Interviewer: The target is transcription elongation factor GreA from candidate phyla bacteria: MIDDNEILFTKEGLAKLQKEYDDLVNIQKPQLLQDLANARSLGDLSENAAYSEARRRQSFIEGRIAELSEILKNAKVMKKEKSDKVQLGSKIKVHLDGQEEEFLIVSSDEADLSAGKISKDSPLGRALFGKVIGDQVKVEAPIGKVEYTILEVD

The starting minibinder is: SLNDLGPKPRFGPGFSEEQLERYLESFKEKLEAIKDSDDEYDERRRKRLRLVIKGIEEELEKRRNQ

Co-folded model of the target and the binder:
């Protein structure tokens, strides 16, 4: 049985989530509480646009804090073992038709194609996984099969 | 074993000569950086780097003889 409660992150991905949590707790929530107090002093709360906006922000902030708290409680930093092969957390450089691209192999929860973070479970990620410098992999793309050559695995 | 290094890399016409020369120098630097490591993973990486370097050198020589 795979442990479905563990969430694996890169060190950098977890630090980003921790920073978001700290910002919400230490900056945004205190400002929200002040905004709510100020809005209450302006009279009828049911008709107060400032109060309505503060309540909408409250729902978002408290919901996000709860979500991040649960994620951070269950998070595991993947330990990148020393390896000559592409693995979770590997930063790779590849060559395709005269151009170079860099990818970071991440869990599906961290995938972000615009930042070069590809899921280990994507077609490209699966094709690259376990490969070494100099290996060539063929991957199905919308324009047909393309061939990547691995230049670096860090 | 002699052949446990994996498939021989090929550097075809999609690579410019300038790219191949740059990669060659980069791989040689990487090899030098780990030349004295006793680490088993670095030993495999050294062997792989030598194979890749040789593949690039062979492609460059092929182009210069055309």
């Amino acid at each position: 049985m795979i442990d479905d409660n563990e969430i694996l992150f890169t060190k950098e991905g977890l630090a980003k989530l921790q920073k978001e949590y700290d910002d919400l707790v230490n900056i945004q929530k205190p400002q929200l509480l002040q905004d709510l107090a100020n809005a209450r002093s302006l009279g009828d709360l049911s008709e107060n646009a400032a109060y309505s906006e503060a309540r909408r922000r409250q729902s978002f902030i408290e919901g996000r804090i709860a979500e991040l708290s649960e994620i951070l409680k269950n998070a595991k930093v993947m330990k990148k073992e020393k390896s000559d092969k592409v693995q979770l957390g590997s930063k790779i450089k590849v060559h395709l038709d005269g151009q170079e691209e860099e990818f970071l192999i991440v869990s599906s929860d961290e995938a972000d194609l615009s930042a070069g973070k590809i899921s280990k479970d994507s077609p490209l990620g699966r094709a690259l996984f376990g490969k070494v410098i100099g290996d060539q992999v063929k991957v199905e793309a919308p324009i047909g099969k393309v061939e990547y050559t691995i230049l670096e695995v860090d | 074993s002699l052949n446990d290094l994996g498939p021989k890399p090929r550097f075809g016409p999609g690579f410019s000569e300038e790219q191949l020369e740059r990669y060659l120098e980069s791989f040689k630097e990487k090899l030098e950086a780990i030349k004295d490591s006793d680490d088993e993973y670095d030993e495999r990486r050294r062997k792989r780097l030598r194979l890749v370097i040789k593949g690039i050198e062979e492609e460059l020589e092929k182009r210069r003889n055309q």

Designer: All structures and binding outcomes here are computed predictions, not measurements.

Interviewer: How does F15R with R22T in the binder look for binding?

Designer: Very poor; predicted binding falls sharply, with no reliable pose. Loop residue Phe15 lies against target His95 and Thr149, and Arg22 in helix 1 pairs with target Glu100. Losing either could matter. The starting design remains the reference until a variant beats it.

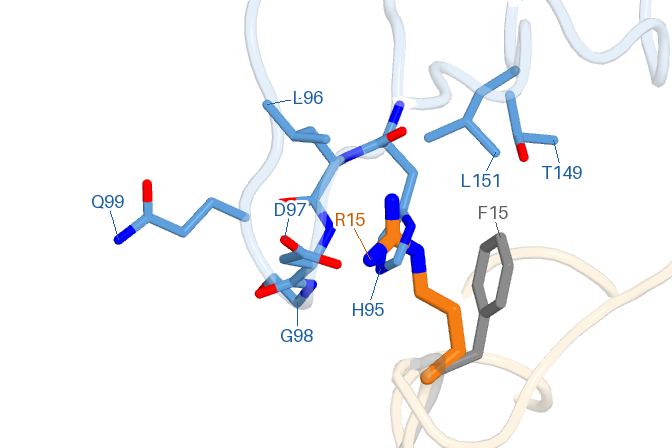
F15R laid onto the reference pose near target His95 and Thr149, with the old side chain gray, the new one orange and target residues blue. In every panel, a dashed line is a polar contact in that particular model; the discussion ignores those that don't recur across predictions.

Interviewer: Which way does affinity move with R10K and R48Q?

Designer: Upward, in the prediction. Loop residue Lys10 keeps the backbone hydrogen bond to target Gln136. In helix 2, Gln48 trades links to target Ile133 and Asp135 for a hydrogen bond to Asp84, while binder Arg45 settles against target Ile133. The shorter side chain may fit better, though neither substitution is isolated. Both enter the reference.

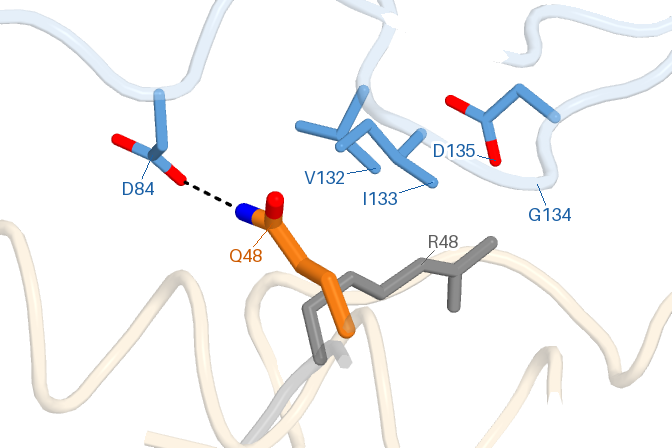
R48Q beside target Asp84, Val132, Ile133 and Asp135.

Interviewer: Would it bind better or worse after F15M and F27Y?

Designer: Worse, as modelled. Met15 keeps the phenylalanine's partners, and Tyr27 in helix 1 swaps packing against target Leu151 for a hydrogen bond to its backbone and contact with Ile133. Binder Lys10, Arg44 and Arg45 lose contacts, which may explain the decline.

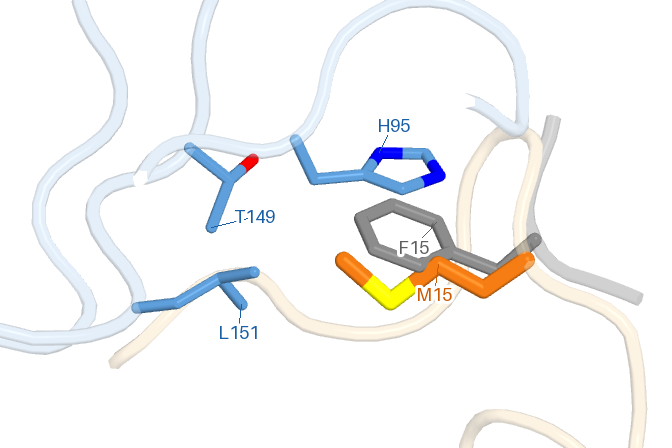
F15M near target His95, Thr149 and Leu151.

Interviewer: How do R22K and Y41S look?

Designer: Unremarkable, with predicted binding about unchanged, so neither is kept. Lys22 preserves the salt bridge to target Glu100. In helix 2, Tyr41 covers target Lys82, Ser83 and Asp84, whereas serine reaches only Ser83, suggesting the ring is dispensable here.

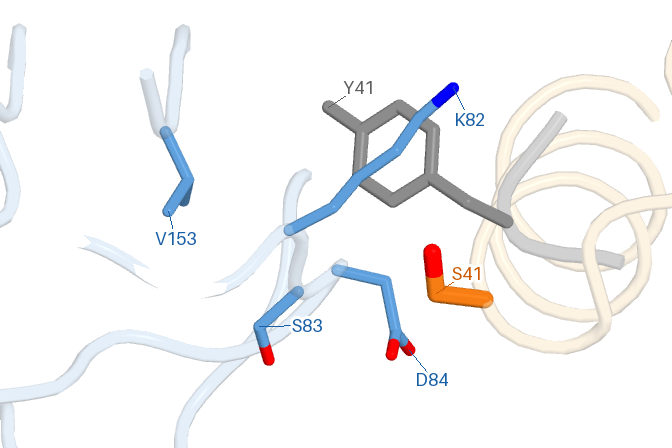
Y41S beside target Lys82, Ser83 and Asp84.

Interviewer: Where does affinity go with F15L and Y41L?

Designer: Steeply downward in the prediction, with no convincing placement. Both aromatic rings rest on the target in the reference. Since serine seems acceptable at 41, the likelier problem is leucine replacing the flat ring against target His95 and Thr149.

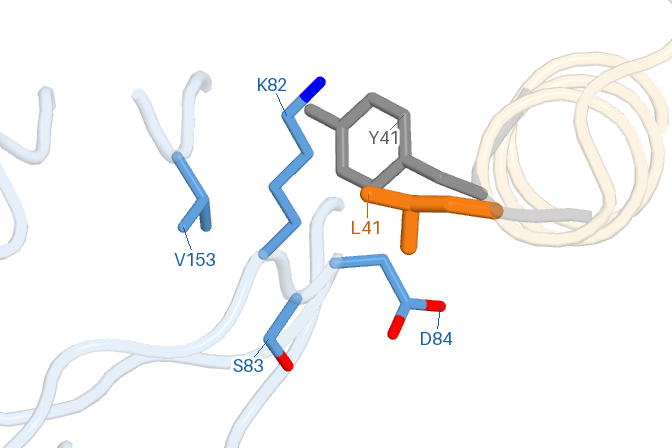
Y41L near target Lys82, Ser83 and Asp84.

Interviewer: Better or worse after Y23S and R44Y?

Designer: Far worse, computationally, and the pose is uncertain. Tyr23 in helix 1 hydrogen bonds to target Glu100 and leans on Leu151; Arg44 in helix 2 pairs with target Asp84. Serine probably lacks the reach for the first job, and tyrosine lacks the charge for the second.

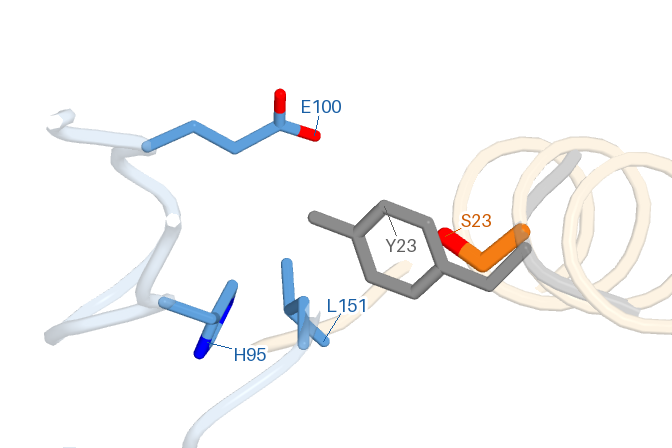
Y23S laid onto the reference pose near target Glu100 and Leu151.

Interviewer: What is the outlook for Y23F with Q48L?

Designer: Very poor; predicted binding weakens greatly, leaving no dependable pose. Tyr23's hydroxyl hydrogen bonds to target Glu100, and Gln48's amide to target Asp84. Neither replacement can supply those bonds, which plausibly explains the fall.

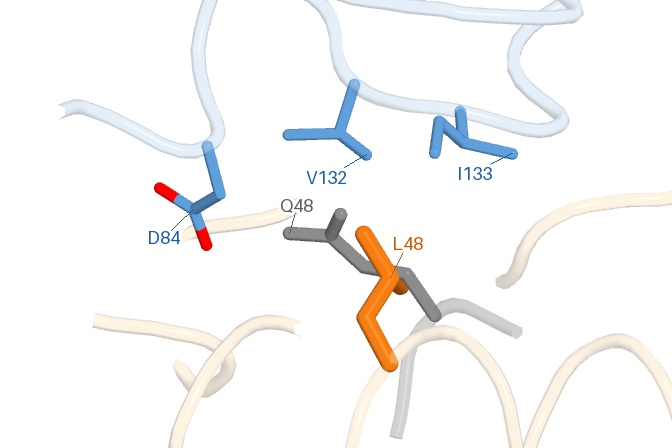
Q48L near target Asp84, Val132 and Ile133.

Interviewer: Which direction does affinity move with P7Y and G14S?

Designer: Upward, as modelled, and both loop substitutions join the reference. Position 7 has no lasting contact before or after. Ser14 keeps the backbone hydrogen bond to target His95, loses one to Gly98 and touches Asp97. Binder Ser1 now bonds to target Asp135, and binder Asn3 engages target Val132 and Ile133, so the gain may come from a rearranged loop.

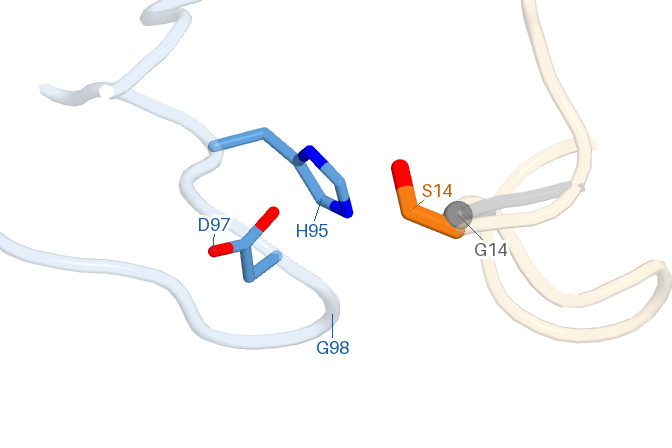
G14S beside target His95, Asp97 and Gly98.

Interviewer: Would the binder hold on more or less tightly after F15M and R45K?

Designer: Much less tightly, as computed, with no trustworthy pose. Besides Phe15's ring, this removes Arg45 in helix 2, which lies across target Asp84 and Ile133 and hydrogen bonds to Val153's backbone. Their shares cannot be separated.

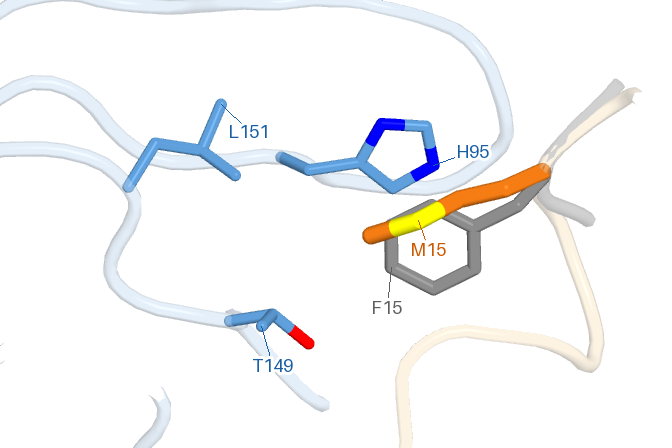
F15M beside target His95, Thr149 and Leu151.

Interviewer: How does F15M look with Y41S?

Designer: Very poor; predicted binding deteriorates badly. Met15 still meets target His95 and Thr149, but the binder shifts, Ser41 only grazes the target, and binder Ser1 and Asn3 lose contacts. Given the earlier tolerance of Y41S, methionine is the stronger suspect.

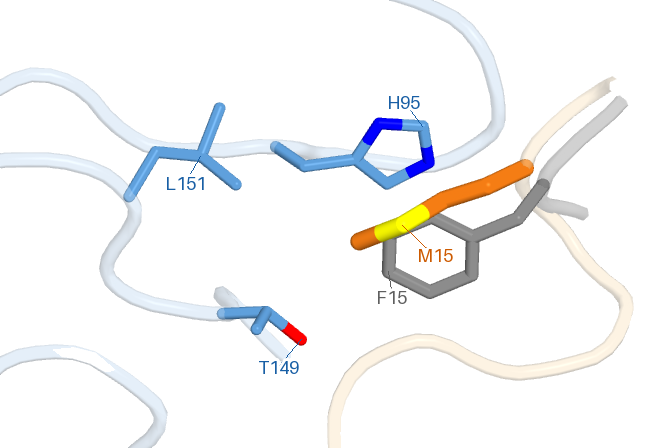
F15M with target His95, Thr149 and Leu151.

Interviewer: Which way does affinity move with R22K and F27Y?

Designer: Hardly anywhere in the prediction, so the reference stays. Lys22 still pairs with target Glu100, and Tyr27 exchanges packing against target Ile133 and Leu151 for a hydrogen bond to Leu151's backbone. This suggests F15M is the liability when paired with F27Y.

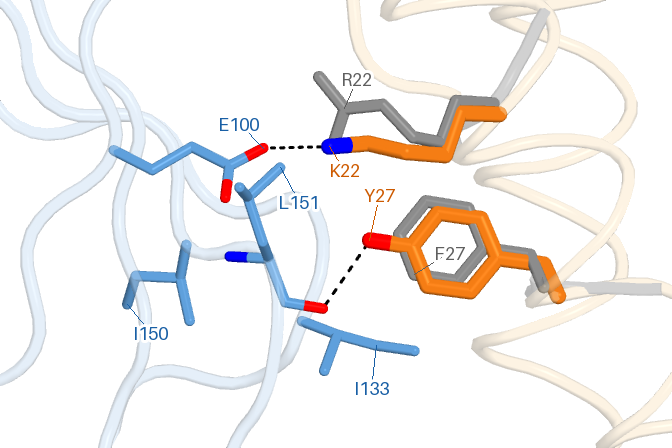
F27Y and R22K near target Glu100, Ile133 and Leu151.

Interviewer: Better or worse with Y23N and R45K?

Designer: Worse, as modelled. Asn23 still bonds to target Glu100, and Lys45 to the backbone of target Val153, but both lose their predecessors' packing. Hydrogen bonds alone appear insufficient.

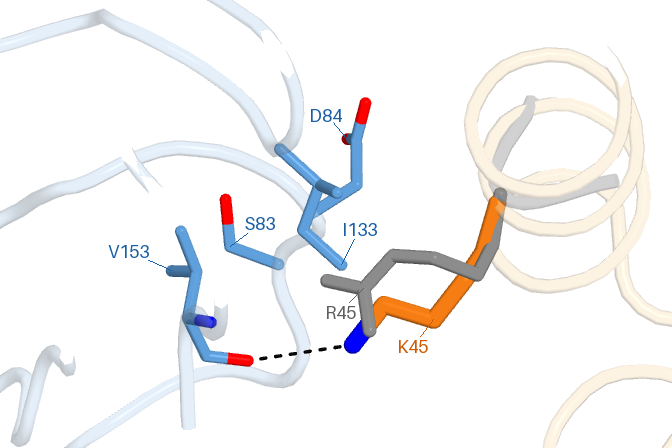
R45K beside target Asp84, Ile133 and Val153.

Interviewer: How do K30I and R44P look?

Designer: Very poor, with a large predicted loss. Lys30 in helix 1 pairs with target Glu152, and Arg44 with target Asp84; neither replacement holds a contact. Proline may also distort helix 2. Binder Arg45 picks up a salt bridge to target Asp84, apparently without compensating.

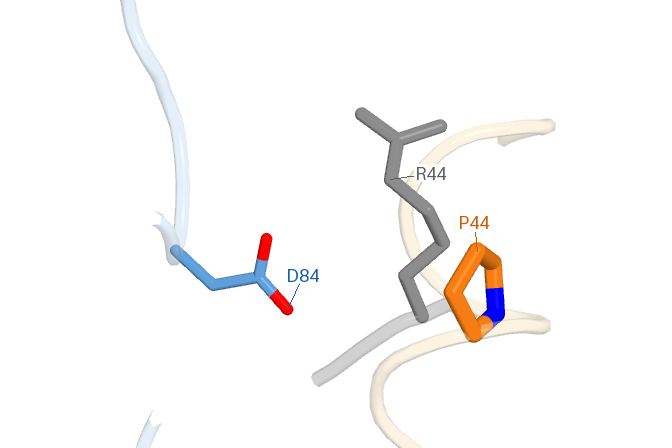
R44P near target Asp84.

Interviewer: Where do F15W and R45A take affinity?

Designer: Far downward, in the prediction. Trp15 keeps the old partners and adds target Leu151, but Ala45 loses the arginine's contacts, and binder Asn3 and Pro9 lose some too. The missing arginine, a loop displaced by the larger ring, or both could be responsible.

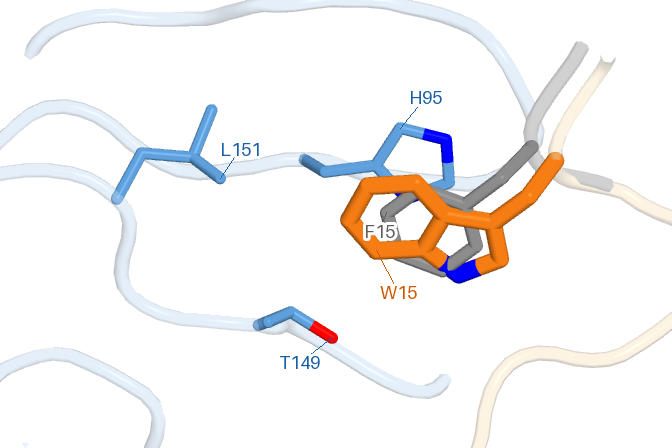
F15W beside target His95, Thr149 and Leu151.

Interviewer: Would N3A and Q48F help or hurt?

Designer: They are predicted to hurt greatly, and the pose is unresolved. Loop residue Asn3 touches target Val132 and hydrogen bonds to Ile133's backbone, which alanine is poorly equipped to do. Phe48 would put a bulky nonpolar ring where glutamine bonds to target Asp84.

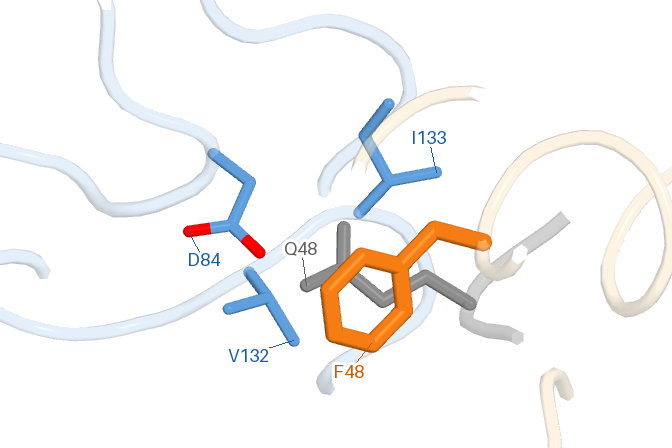
Q48F near target Asp84, Val132 and Ile133.

Interviewer: What is the outlook for Y41F with Q48L?

Designer: Very poor; modelled binding drops steeply. Phe41 extends from target Ser83 to Lys82 and Asp84, while Leu48 rests against target Asp84 without glutamine's hydrogen bond. Binder Ser1 and Asn3 also lose contacts. Covering a carboxylate with nonpolar groups may be costly.

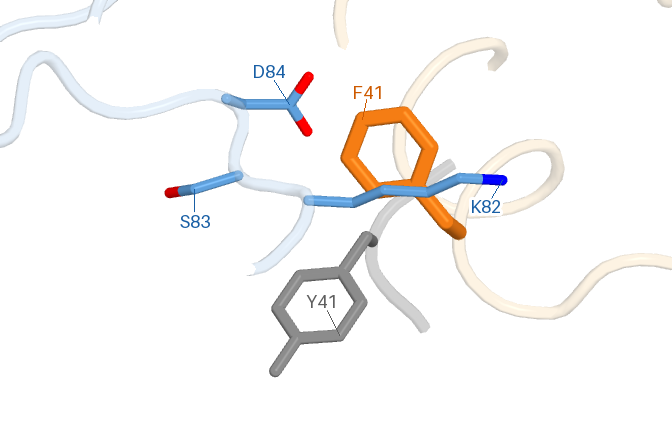
Y41F beside target Lys82, Ser83 and Asp84.

Interviewer: Which direction with Y41W and R45N?

Designer: Sharply down in predicted affinity, with no credible pose. Tryptophan may crowd the spot where Tyr41 meets target Ser83, and asparagine is probably too short to span target Asp84, Ile133 and Val153 as binder Arg45 does.

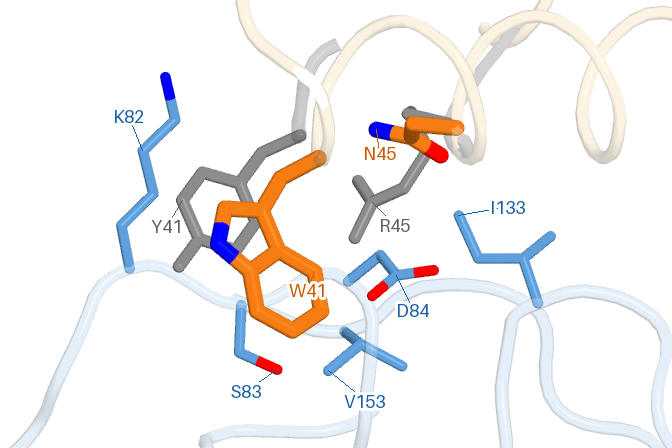
Y41W and R45N near target Ser83, Asp84, Ile133 and Val153.

Interviewer: Better or worse after F15H and Y23F?

Designer: Far worse, as computed, and the binder cannot be placed reliably. His15 offers target His95 and Thr149 a smaller, more polar ring, while Phe23 lacks the hydroxyl that bonds to target Glu100. Either could contribute.

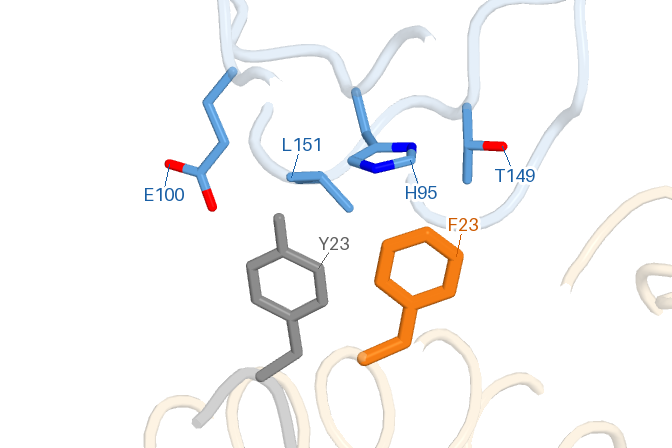
Y23F beside target His95, Glu100 and Leu151.

Interviewer: Which design is best overall?

Designer: The one carrying P7Y, R10K, G14S and R48Q, predicted to bind far better than the start, with a confidently modelled interface: SLNDLGYKPKFGPSFSEEQLERYLESFKEKLEAIKDSDDEYDERRRKQLRLVIKGIEEELEKRRNQ

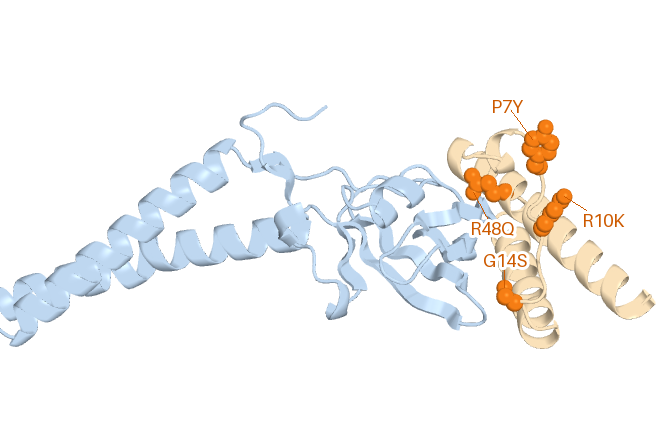
The final complex, with the target pale blue, the binder pale orange and the substituted side chains as orange spheres.

Interviewer: What does this target want from a binder?

Designer: Substitutions come in pairs, so individual roles are inferred. The predictions favor Phe15 against target His95 and Thr149, and Tyr23 both packing and hydrogen bonding at target Glu100. They favor positive charges at binder positions 22, 30 and 44, facing target Glu100, Glu152 and Asp84, along with Arg45's long reach and polar Gln48 at target Asp84. Tyr7 with Ser14 appears to help the binder's N-terminus engage the target.

Lys22, Tyr27 and Ser41 seem tolerable in some combinations. The predictions argue against replacing Phe15 or Tyr23, shortening Arg45, stripping those salt bridges, or making position 48 hydrophobic.